Mutating a minibinder against an arginine--tRNA ligase

The target was arginine--tRNA ligase from Lachnospiraceae, possibly a single domain of it.

Target sequence: MVKKLLSDNVSYNLIKNIASYPEKIIEAAKRYEPSIISRYIINLSSAFNKFYHECNVMNAEVELRESRLILVDLTQKIIKDTMGLLGIECPEEM

Starting binder sequence: SLSESWKALLEKLVAAIEKADDDDDDDDEDKREALKEIAEILKELVKFLDEIRREFRRAMRRRRRR

Predicted complex (target, then binder):
Amino acid sequence: MVKKLLSDNVSYNLIKNIASYPEKIIEAAKRYEPSIISRYIINLSSAFNKFYHECNVMNAEVELRESRLILVDLTQKIIKDTMGLLGIECPEEM
Amino acid sequence: SLSESWKALLEKLVAAIEKADDDDDDDDEDKREALKEIAEILKELVKFLDEIRREFRRAMRRRRRR
């Protein structure tokens, strides 16, 4: 009954996109190419949606569920931060 | 560098995942421990986002000064 946590292709693809985050932001800043950030957000969101659709977060043992929820939270935060970078200004209250 | 530290954490994450999924069937306690390690690494990555955000803010503020 136990599913593998993150060893399938869907999960590795999500992790791979997360791993490239600082590099993509640095590249976009160096090249003055905000499309690099926009493309990254689209790719990350796509990988996240596939992960979420294929991994039943709530239907797992506590430790697996907790890890999946933290991964979801991390991904959502990356998307929010990256969207903020495209807006040029960071909210002071955040 | 910031990117190297981030990638080092993700390499540890992948190793922990392989440990959790390389369970040769019988040891639920080893699997639970590996899952806890995965959660801790993920929490560290979440904390690391604050550092990335702060560094980007500093860079943006320097570009505004002339």
């Amino acid at each position: 009954m136990v599913k593998k946590l993150l060893s399938d292709n869907v999960s590795y693809n999500l992790i791979k996109n997360i791993a490239s985050y600082p590099e993509k932001i640095i590249e976009a800043a160096k090249r003055y190419e905000p499309s690099i950030i926009s493309r990254y957000i689209i790719n990350l969101s796509s990988a996240f949606n596939k992960f979420y659709h294929e991994c039943n977060v709530m239907n797992a043992e506590v430790e697996l569920r907790e890890s999946r929820l933290i991964l979801v939270d991390l991904t959502q935060k990356i998307i929010k931060d990256t969207m903020g970078l495209l807006g040029i200004e960071c909210p002071e209250e955040m | 560098s910031l990117s190297e530290s981030w990638k080092a954490l993700l390499e540890k994450l992948v190793a922990a995942i392989e440990k959790a999924d390389d369970d040769d069937d019988d040891d639920d306690e080893d699997k639970r421990e590996a899952l806890k390690e995965i959660a801790e690494i993920l929490k560290e990555l979440v904390k690391f986002l604050d550092e990335i955000r702060r560094e980007f803010r500093r860079a943006m503020r320097r570009r505004r000064r002339r």

All structures and binding effects described here were computed, not observed in experiments.

The first candidate changed the binder's leucine 42 to lysine. This leucine, in the second helix, had rested against the target's Ile70. The mutation was expected to enhance affinity greatly, and the candidate became the incumbent, the best design so far. Lys42 kept the Ile70 contact and added a salt bridge to the target's Asp73. Lysine probably suited the site because its hydrocarbon stem could cover a nonpolar residue while its charged tip reached an acid.

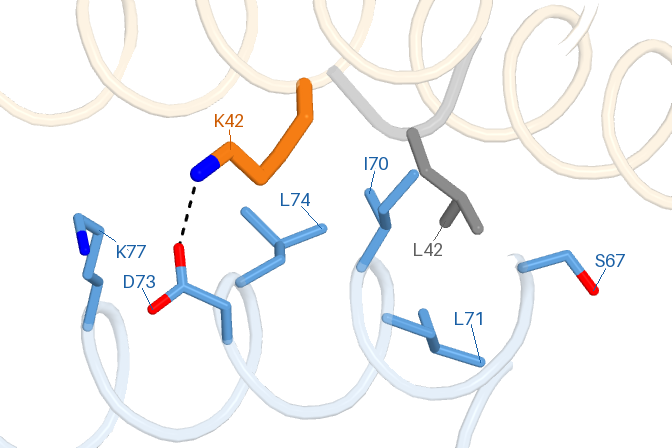
Leucine 42 to lysine near the target's Ile70 and Asp73, with the old side chain gray, the new one orange and target residues blue. Here and below, any dashes link polar atoms that lie close in one sampled model; the text follows the consensus of the predictions, so the two can differ.

The next candidate combined leucine 13 to valine, in the first helix, with lysine 42 to phenylalanine. Leu13 had grazed the target's Leu74, while Lys42 had held Ile70 and Asp73. The pair came out far behind in the prediction and was dropped. Val13 made no lasting contact, Phe42 lay against the target's Ile70, Leu71 and Leu74, and the binder shifted, losing hydrogen bonds from its first helix. Giving up the salt bridge plausibly hurt, although the two mutations were not separated.

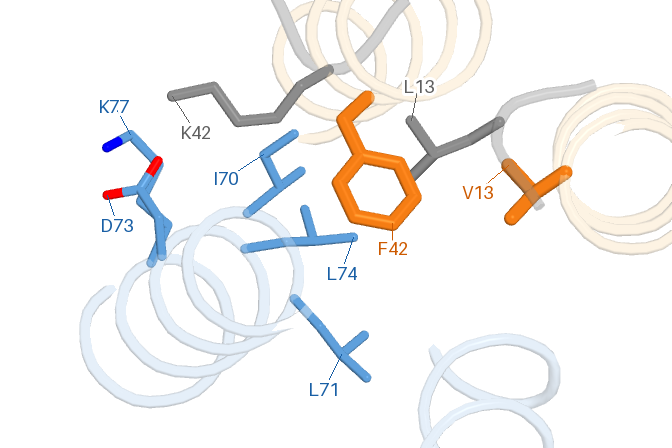
Lysine 42 to phenylalanine and leucine 13 to valine, with the target's Ile70, Leu71, Asp73 and Leu74.

Aspartate 24 to alanine altered a binder loop residue with no steady target contact. Predicted affinity stayed about level, so the incumbent remained. Ala24 only brushed the target's Glu63.

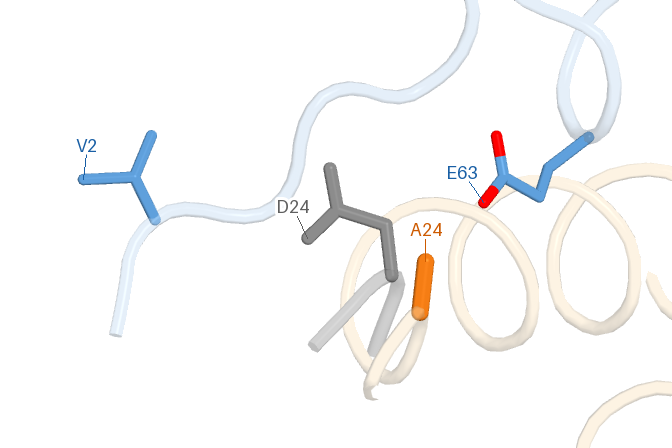
Aspartate 24 to alanine near the target's Val2 and Glu63.

At the same loop position, another candidate tried aspartate 24 to asparagine. It came out even in the prediction and was set aside. Asn24 also lacked a steady partner, and both replacements suggested that this charge mattered little.

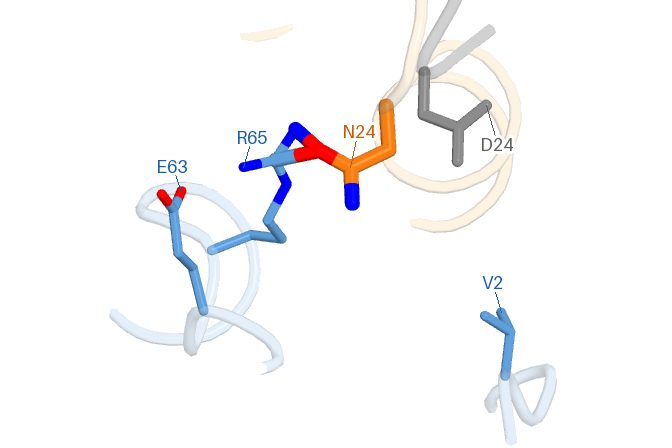
Aspartate 24 to asparagine near the target's Val2, Glu63 and Arg65.

Alanine 20 to tyrosine enlarged a first-helix residue that had made no regular contact. This was expected to enhance affinity, and it was carried forward. Tyr20 lay against the target's Ser67 and hydrogen-bonded to the backbone of Glu63. The ring and its hydroxyl apparently bridged a gap that a methyl group could not.

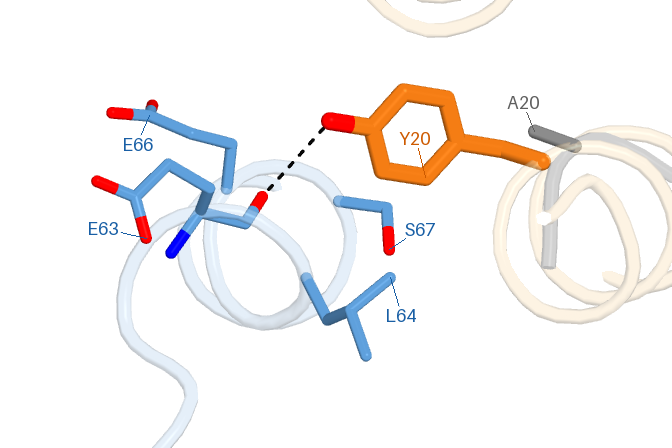
Alanine 20 to tyrosine beside the target's Glu63 and Ser67.

One candidate brought together serine 3 to asparagine, tyrosine 20 to proline, leucine 45 to valine and phenylalanine 56 to tyrosine. On the target, Ser3 had skimmed Pro22 and Glu23, Tyr20 had engaged Glu63 and Ser67, and Leu45 had touched Leu74. Phe56 had nestled among Ile25, Ala29, Ile37, Leu85 and Glu89. The prediction put this candidate far behind, and it was discarded.

Asn3 gained a hydrogen bond to the target's Glu23 backbone, and Tyr56 traded Glu89 for Ala28. However, Pro20 lost the tyrosine's contacts, Val45 hardly reached Leu74, and packing loosened along the binder's first helix. Proline, which lacks the amide hydrogen that helices rely on, was a likely culprit, but its effect was not isolated.

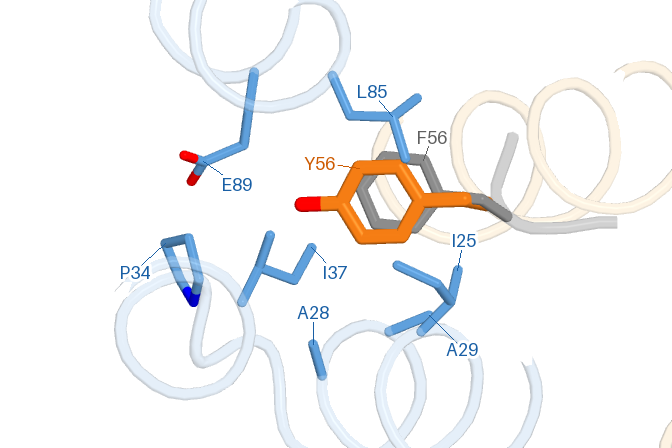
Phenylalanine 56 to tyrosine among the target's Ile25, Ala28, Ala29, Ile37 and Leu85.

Glutamate 18 to aspartate was paired with leucine 49 to isoleucine. Glu18 had touched the target's Leu5 and hydrogen-bonded to the backbone of Leu5 and Leu6, while Leu49 had sat against Tyr21, Lys77, Ile78 and Asp81. Together they came out ahead in the prediction, and both were kept. Asp18 retained the bond to Leu5 and leaned on the target's Lys4, while Ile49 kept its neighbors except Tyr21 in this model. The binder's Lys42 settled against Asp73, but its Asp22 lost a salt bridge to Lys4. These mixed changes did not clearly explain the gain.

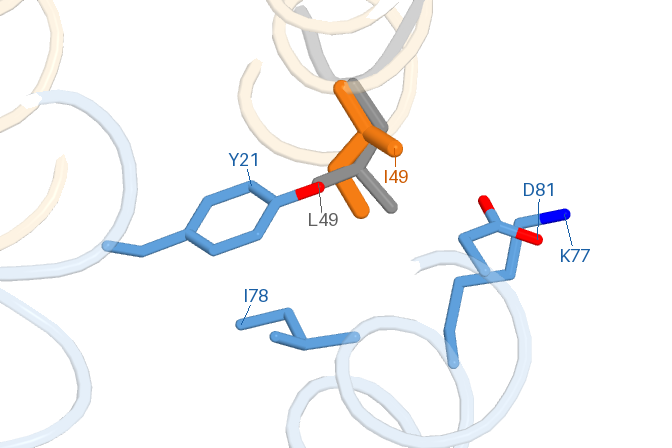
Leucine 49 to isoleucine among the target's Tyr21, Lys77, Ile78 and Asp81.

Arginine 63 to leucine, near the binder's C-terminus, replaced a residue lying on the target's Tyr32. Little change in affinity was expected, and the arginine stayed. Leu63 touched both Lys30 and Tyr32, suggesting that either side chain could cover this edge.

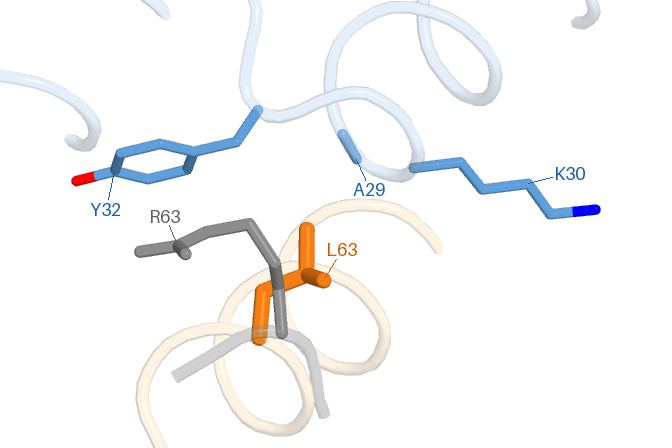
Arginine 63 to leucine beside the target's Lys30 and Tyr32.

With lysine 7 to arginine, the binder exchanged a residue that had touched the target's Ala19 and formed a salt bridge with Glu23. The prediction was a tie, leaving the incumbent in place. Arg7 lost Ala19 but kept the bridge, so either positive side chain seemed adequate.

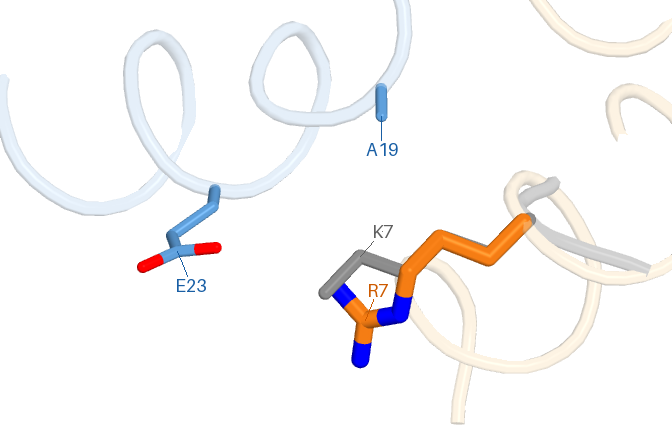
Lysine 7 to arginine near the target's Ala19 and Glu23.

Arginine 64 to glutamate reversed the charge of a binder residue without a steady partner. Predicted affinity hardly moved, and the mutation was not kept. Glu64 found no partner either, which probably explained the indifference.

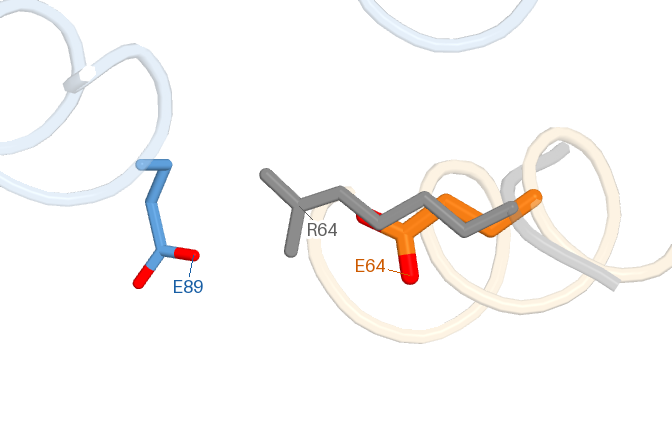
Arginine 64 to glutamate near the target's Glu89.

Serine 3 to alanine and isoleucine 17 to valine both trimmed the first helix. Ser3 had lightly touched the target's Pro22 and Glu23, and Ile17 had rested on Leu5 and Ser67. The combination was expected to reduce affinity and was rejected. Ala3 lay against Glu23 and Val17 kept the same neighbors, so the contacts offered no clear cause. Valine might have filled the space less well, or the serine hydroxyl might have mattered.

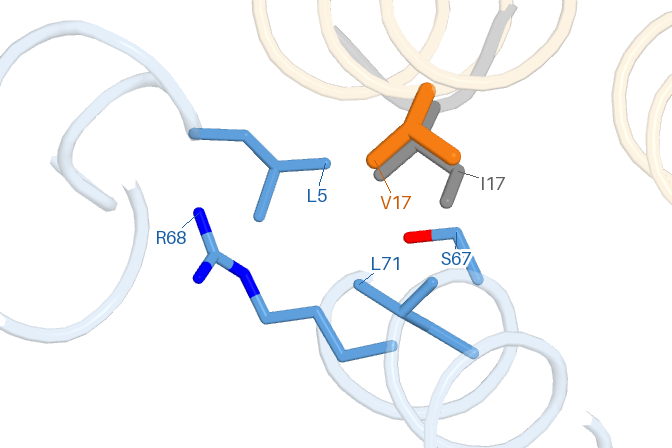
Isoleucine 17 to valine beside the target's Leu5 and Ser67.

Another candidate joined aspartate 21 to glutamate, isoleucine 52 to threonine, alanine 59 to isoleucine and arginine 64 to phenylalanine. Asp21 had formed a hydrogen bond with the target's Ser67 and a salt bridge with Arg68. Ile52 had contacted Tyr21, Pro22 and Ile25, Ala59 had just reached Ala29, and Arg64 had no regular partner. This set came out ahead in the prediction and became the incumbent.

Glu21 preserved both polar interactions and added packing against the target's Leu64 and Arg68, while Thr52 kept the isoleucine's neighbors. Ile59 reached Ile26, Ala29 and Lys30, and Phe64 met Tyr32. Broader coverage at both ends of the interface was a plausible reason, though no single mutation could be credited.

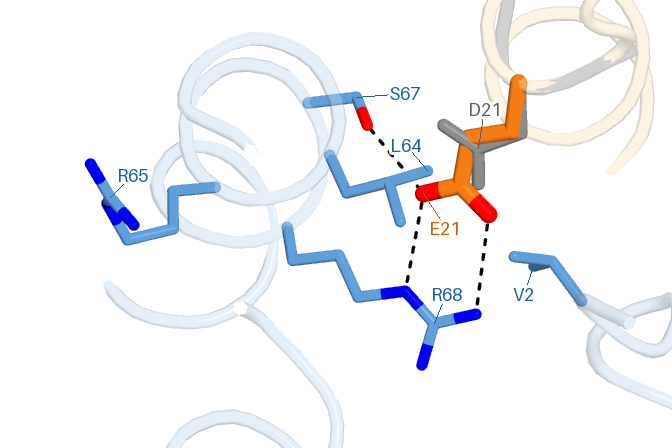
Aspartate 21 to glutamate beside the target's Leu64, Ser67 and Arg68.

Arginine 65 to histidine changed a residue in the binder's tail with no stable target contact. The candidate drew level in the prediction and was not adopted. His65 likewise stayed clear of the target.

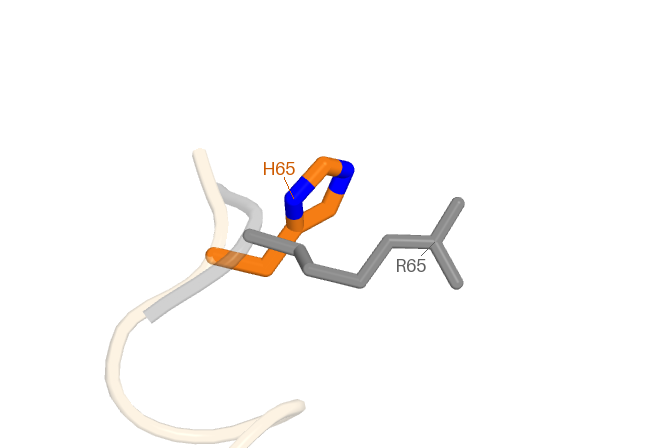
Arginine 65 to histidine, with no target residue close enough to draw.

Leucine 10 to valine shortened a first-helix side chain that had lain across the target's Ile15, Ile18 and Ala19. Affinity was expected to remain similar, and Leu10 was retained. Val10 kept only Ala19, and the contacts did not explain why this loss was tolerated.

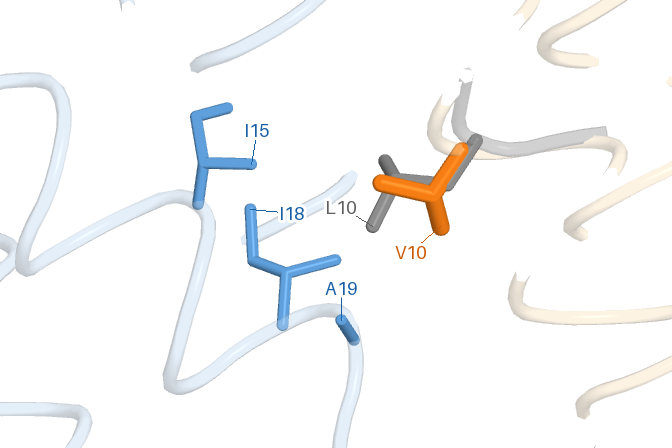
Leucine 10 to valine facing the target's Ile15, Ile18 and Ala19.

Isoleucine 49 to valine shrank a residue that, in the incumbent, touched the target's Tyr21, Lys77, Ile78 and Asp81. It came out neither ahead nor behind in the prediction, so isoleucine stayed. Val49 lost Ile78, while the target's Lys77 gained a salt bridge with the binder's Asp50 but also lay near its positive Arg53. These effects may have cancelled.

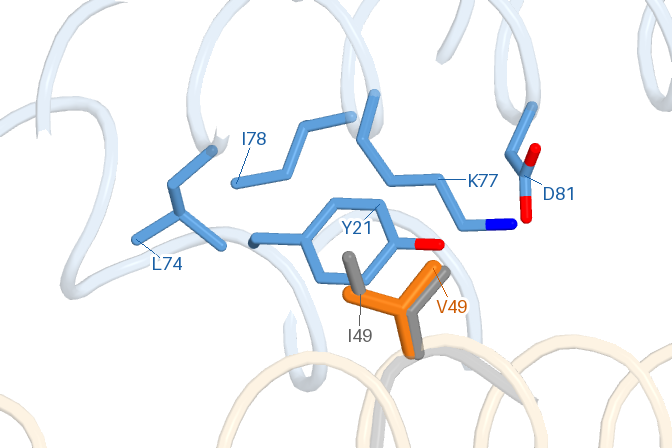
Isoleucine 49 to valine among the target's Tyr21, Lys77, Ile78 and Asp81.

Methionine 60 to leucine replaced a second-helix residue touching the target's Ala29, Tyr32 and Glu89. No real change in affinity was predicted, and the incumbent stood. Leu60 met the same residues, as suited a nonpolar substitute of similar size.

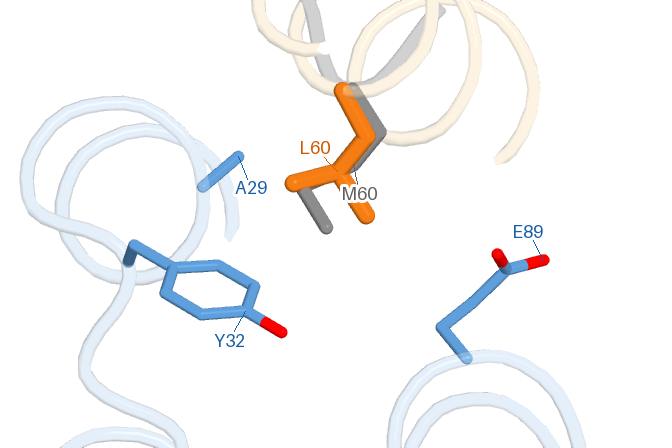
Methionine 60 to leucine among the target's Ala29, Tyr32 and Glu89.

Isoleucine 59 to glutamate put a charge where the binder had contacted the target's Ile26, Ala29 and Lys30. The prediction was essentially unchanged, and Ile59 was kept. Glu59 lost Ile26 but still lay against the others, suggesting that the earlier gain had not required a hydrophobic residue here.

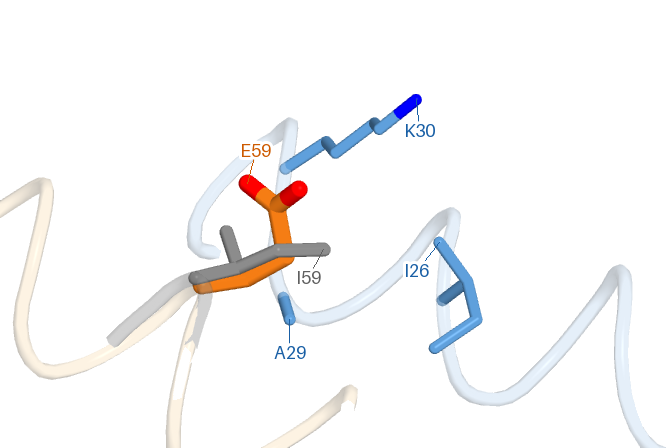
Isoleucine 59 to glutamate near the target's Ile26, Ala29 and Lys30.

Lysine 31 to asparagine altered a residue early in the second helix that had lain against the target's Glu63 and formed a salt bridge with it. This candidate came out behind in the prediction and was dropped. Asn31 made no steady contact, probably because it had neither the length nor the charge to engage the glutamate.

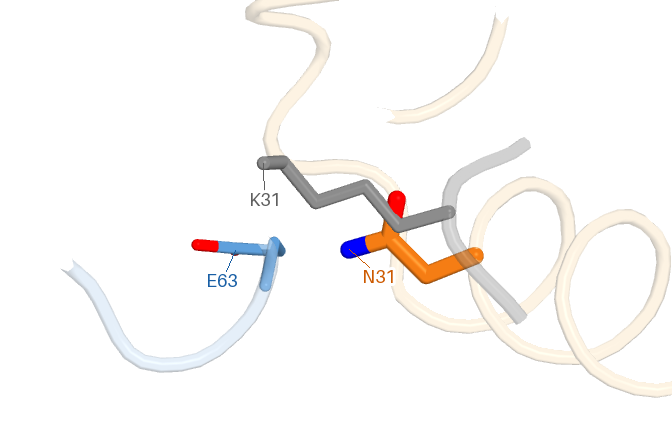
Lysine 31 to asparagine near the target's Glu63.

The best design overall was therefore the incumbent carrying Asp18, Tyr20, Glu21, Lys42, Ile49, Thr52, Ile59 and Phe64. It came out far ahead of the starting binder in the prediction, with a confidently modelled interface.

Final binder sequence: SLSESWKALLEKLVAAIDKYEDDDDDDDEDKREALKEIAEIKKELVKFIDETRREFRRIMRRRFRR

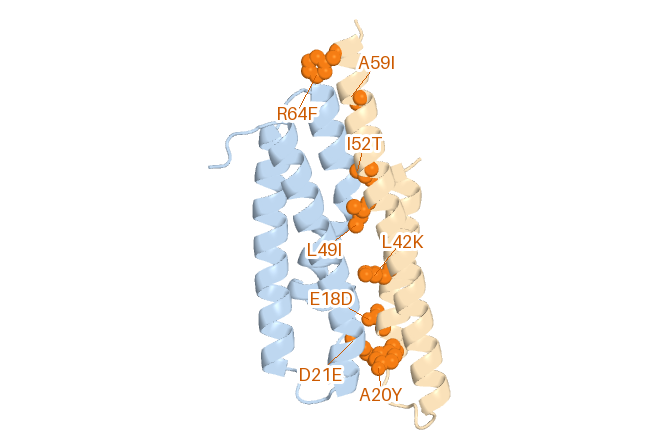
The final complex, with the target pale blue, the binder pale orange and side chains that differ from the start as orange spheres.

Against this target, the predictions favored long side chains that combined packing with a polar interaction. The clearest evidence, from single mutations, supported lysine at binder position 42 for the target's Ile70 and Asp73, tyrosine at 20 for Ser67 and the Glu63 backbone, and lysine at 31 for the Glu63 side chain. The favored design also placed a positive residue at 7 facing the target's Glu23, Arg53 facing Asp81, and acids at 18 and 21 facing the Leu5 backbone and Arg68.

Nonpolar binder residues carried much of the remaining modelled interface. Trp6, never varied, lay against the target's Ile18, Tyr21, Pro22 and Ile78, and Phe56 against Ile25, Ile37 and Leu85. Aliphatic residues suited positions 10, 17, 45 and 49, with valine tolerated at 10 and 49, while methionine or leucine served at 60. Positions 24, 59, 63 and 65 appeared permissive.

The predictions argued against giving up the lysine salt bridges to the target's Glu63 and Asp73. Less certainly, since these were tried only in combinations, they discouraged proline at binder position 20, alanine at 3, and valine at 13, 17 or 45.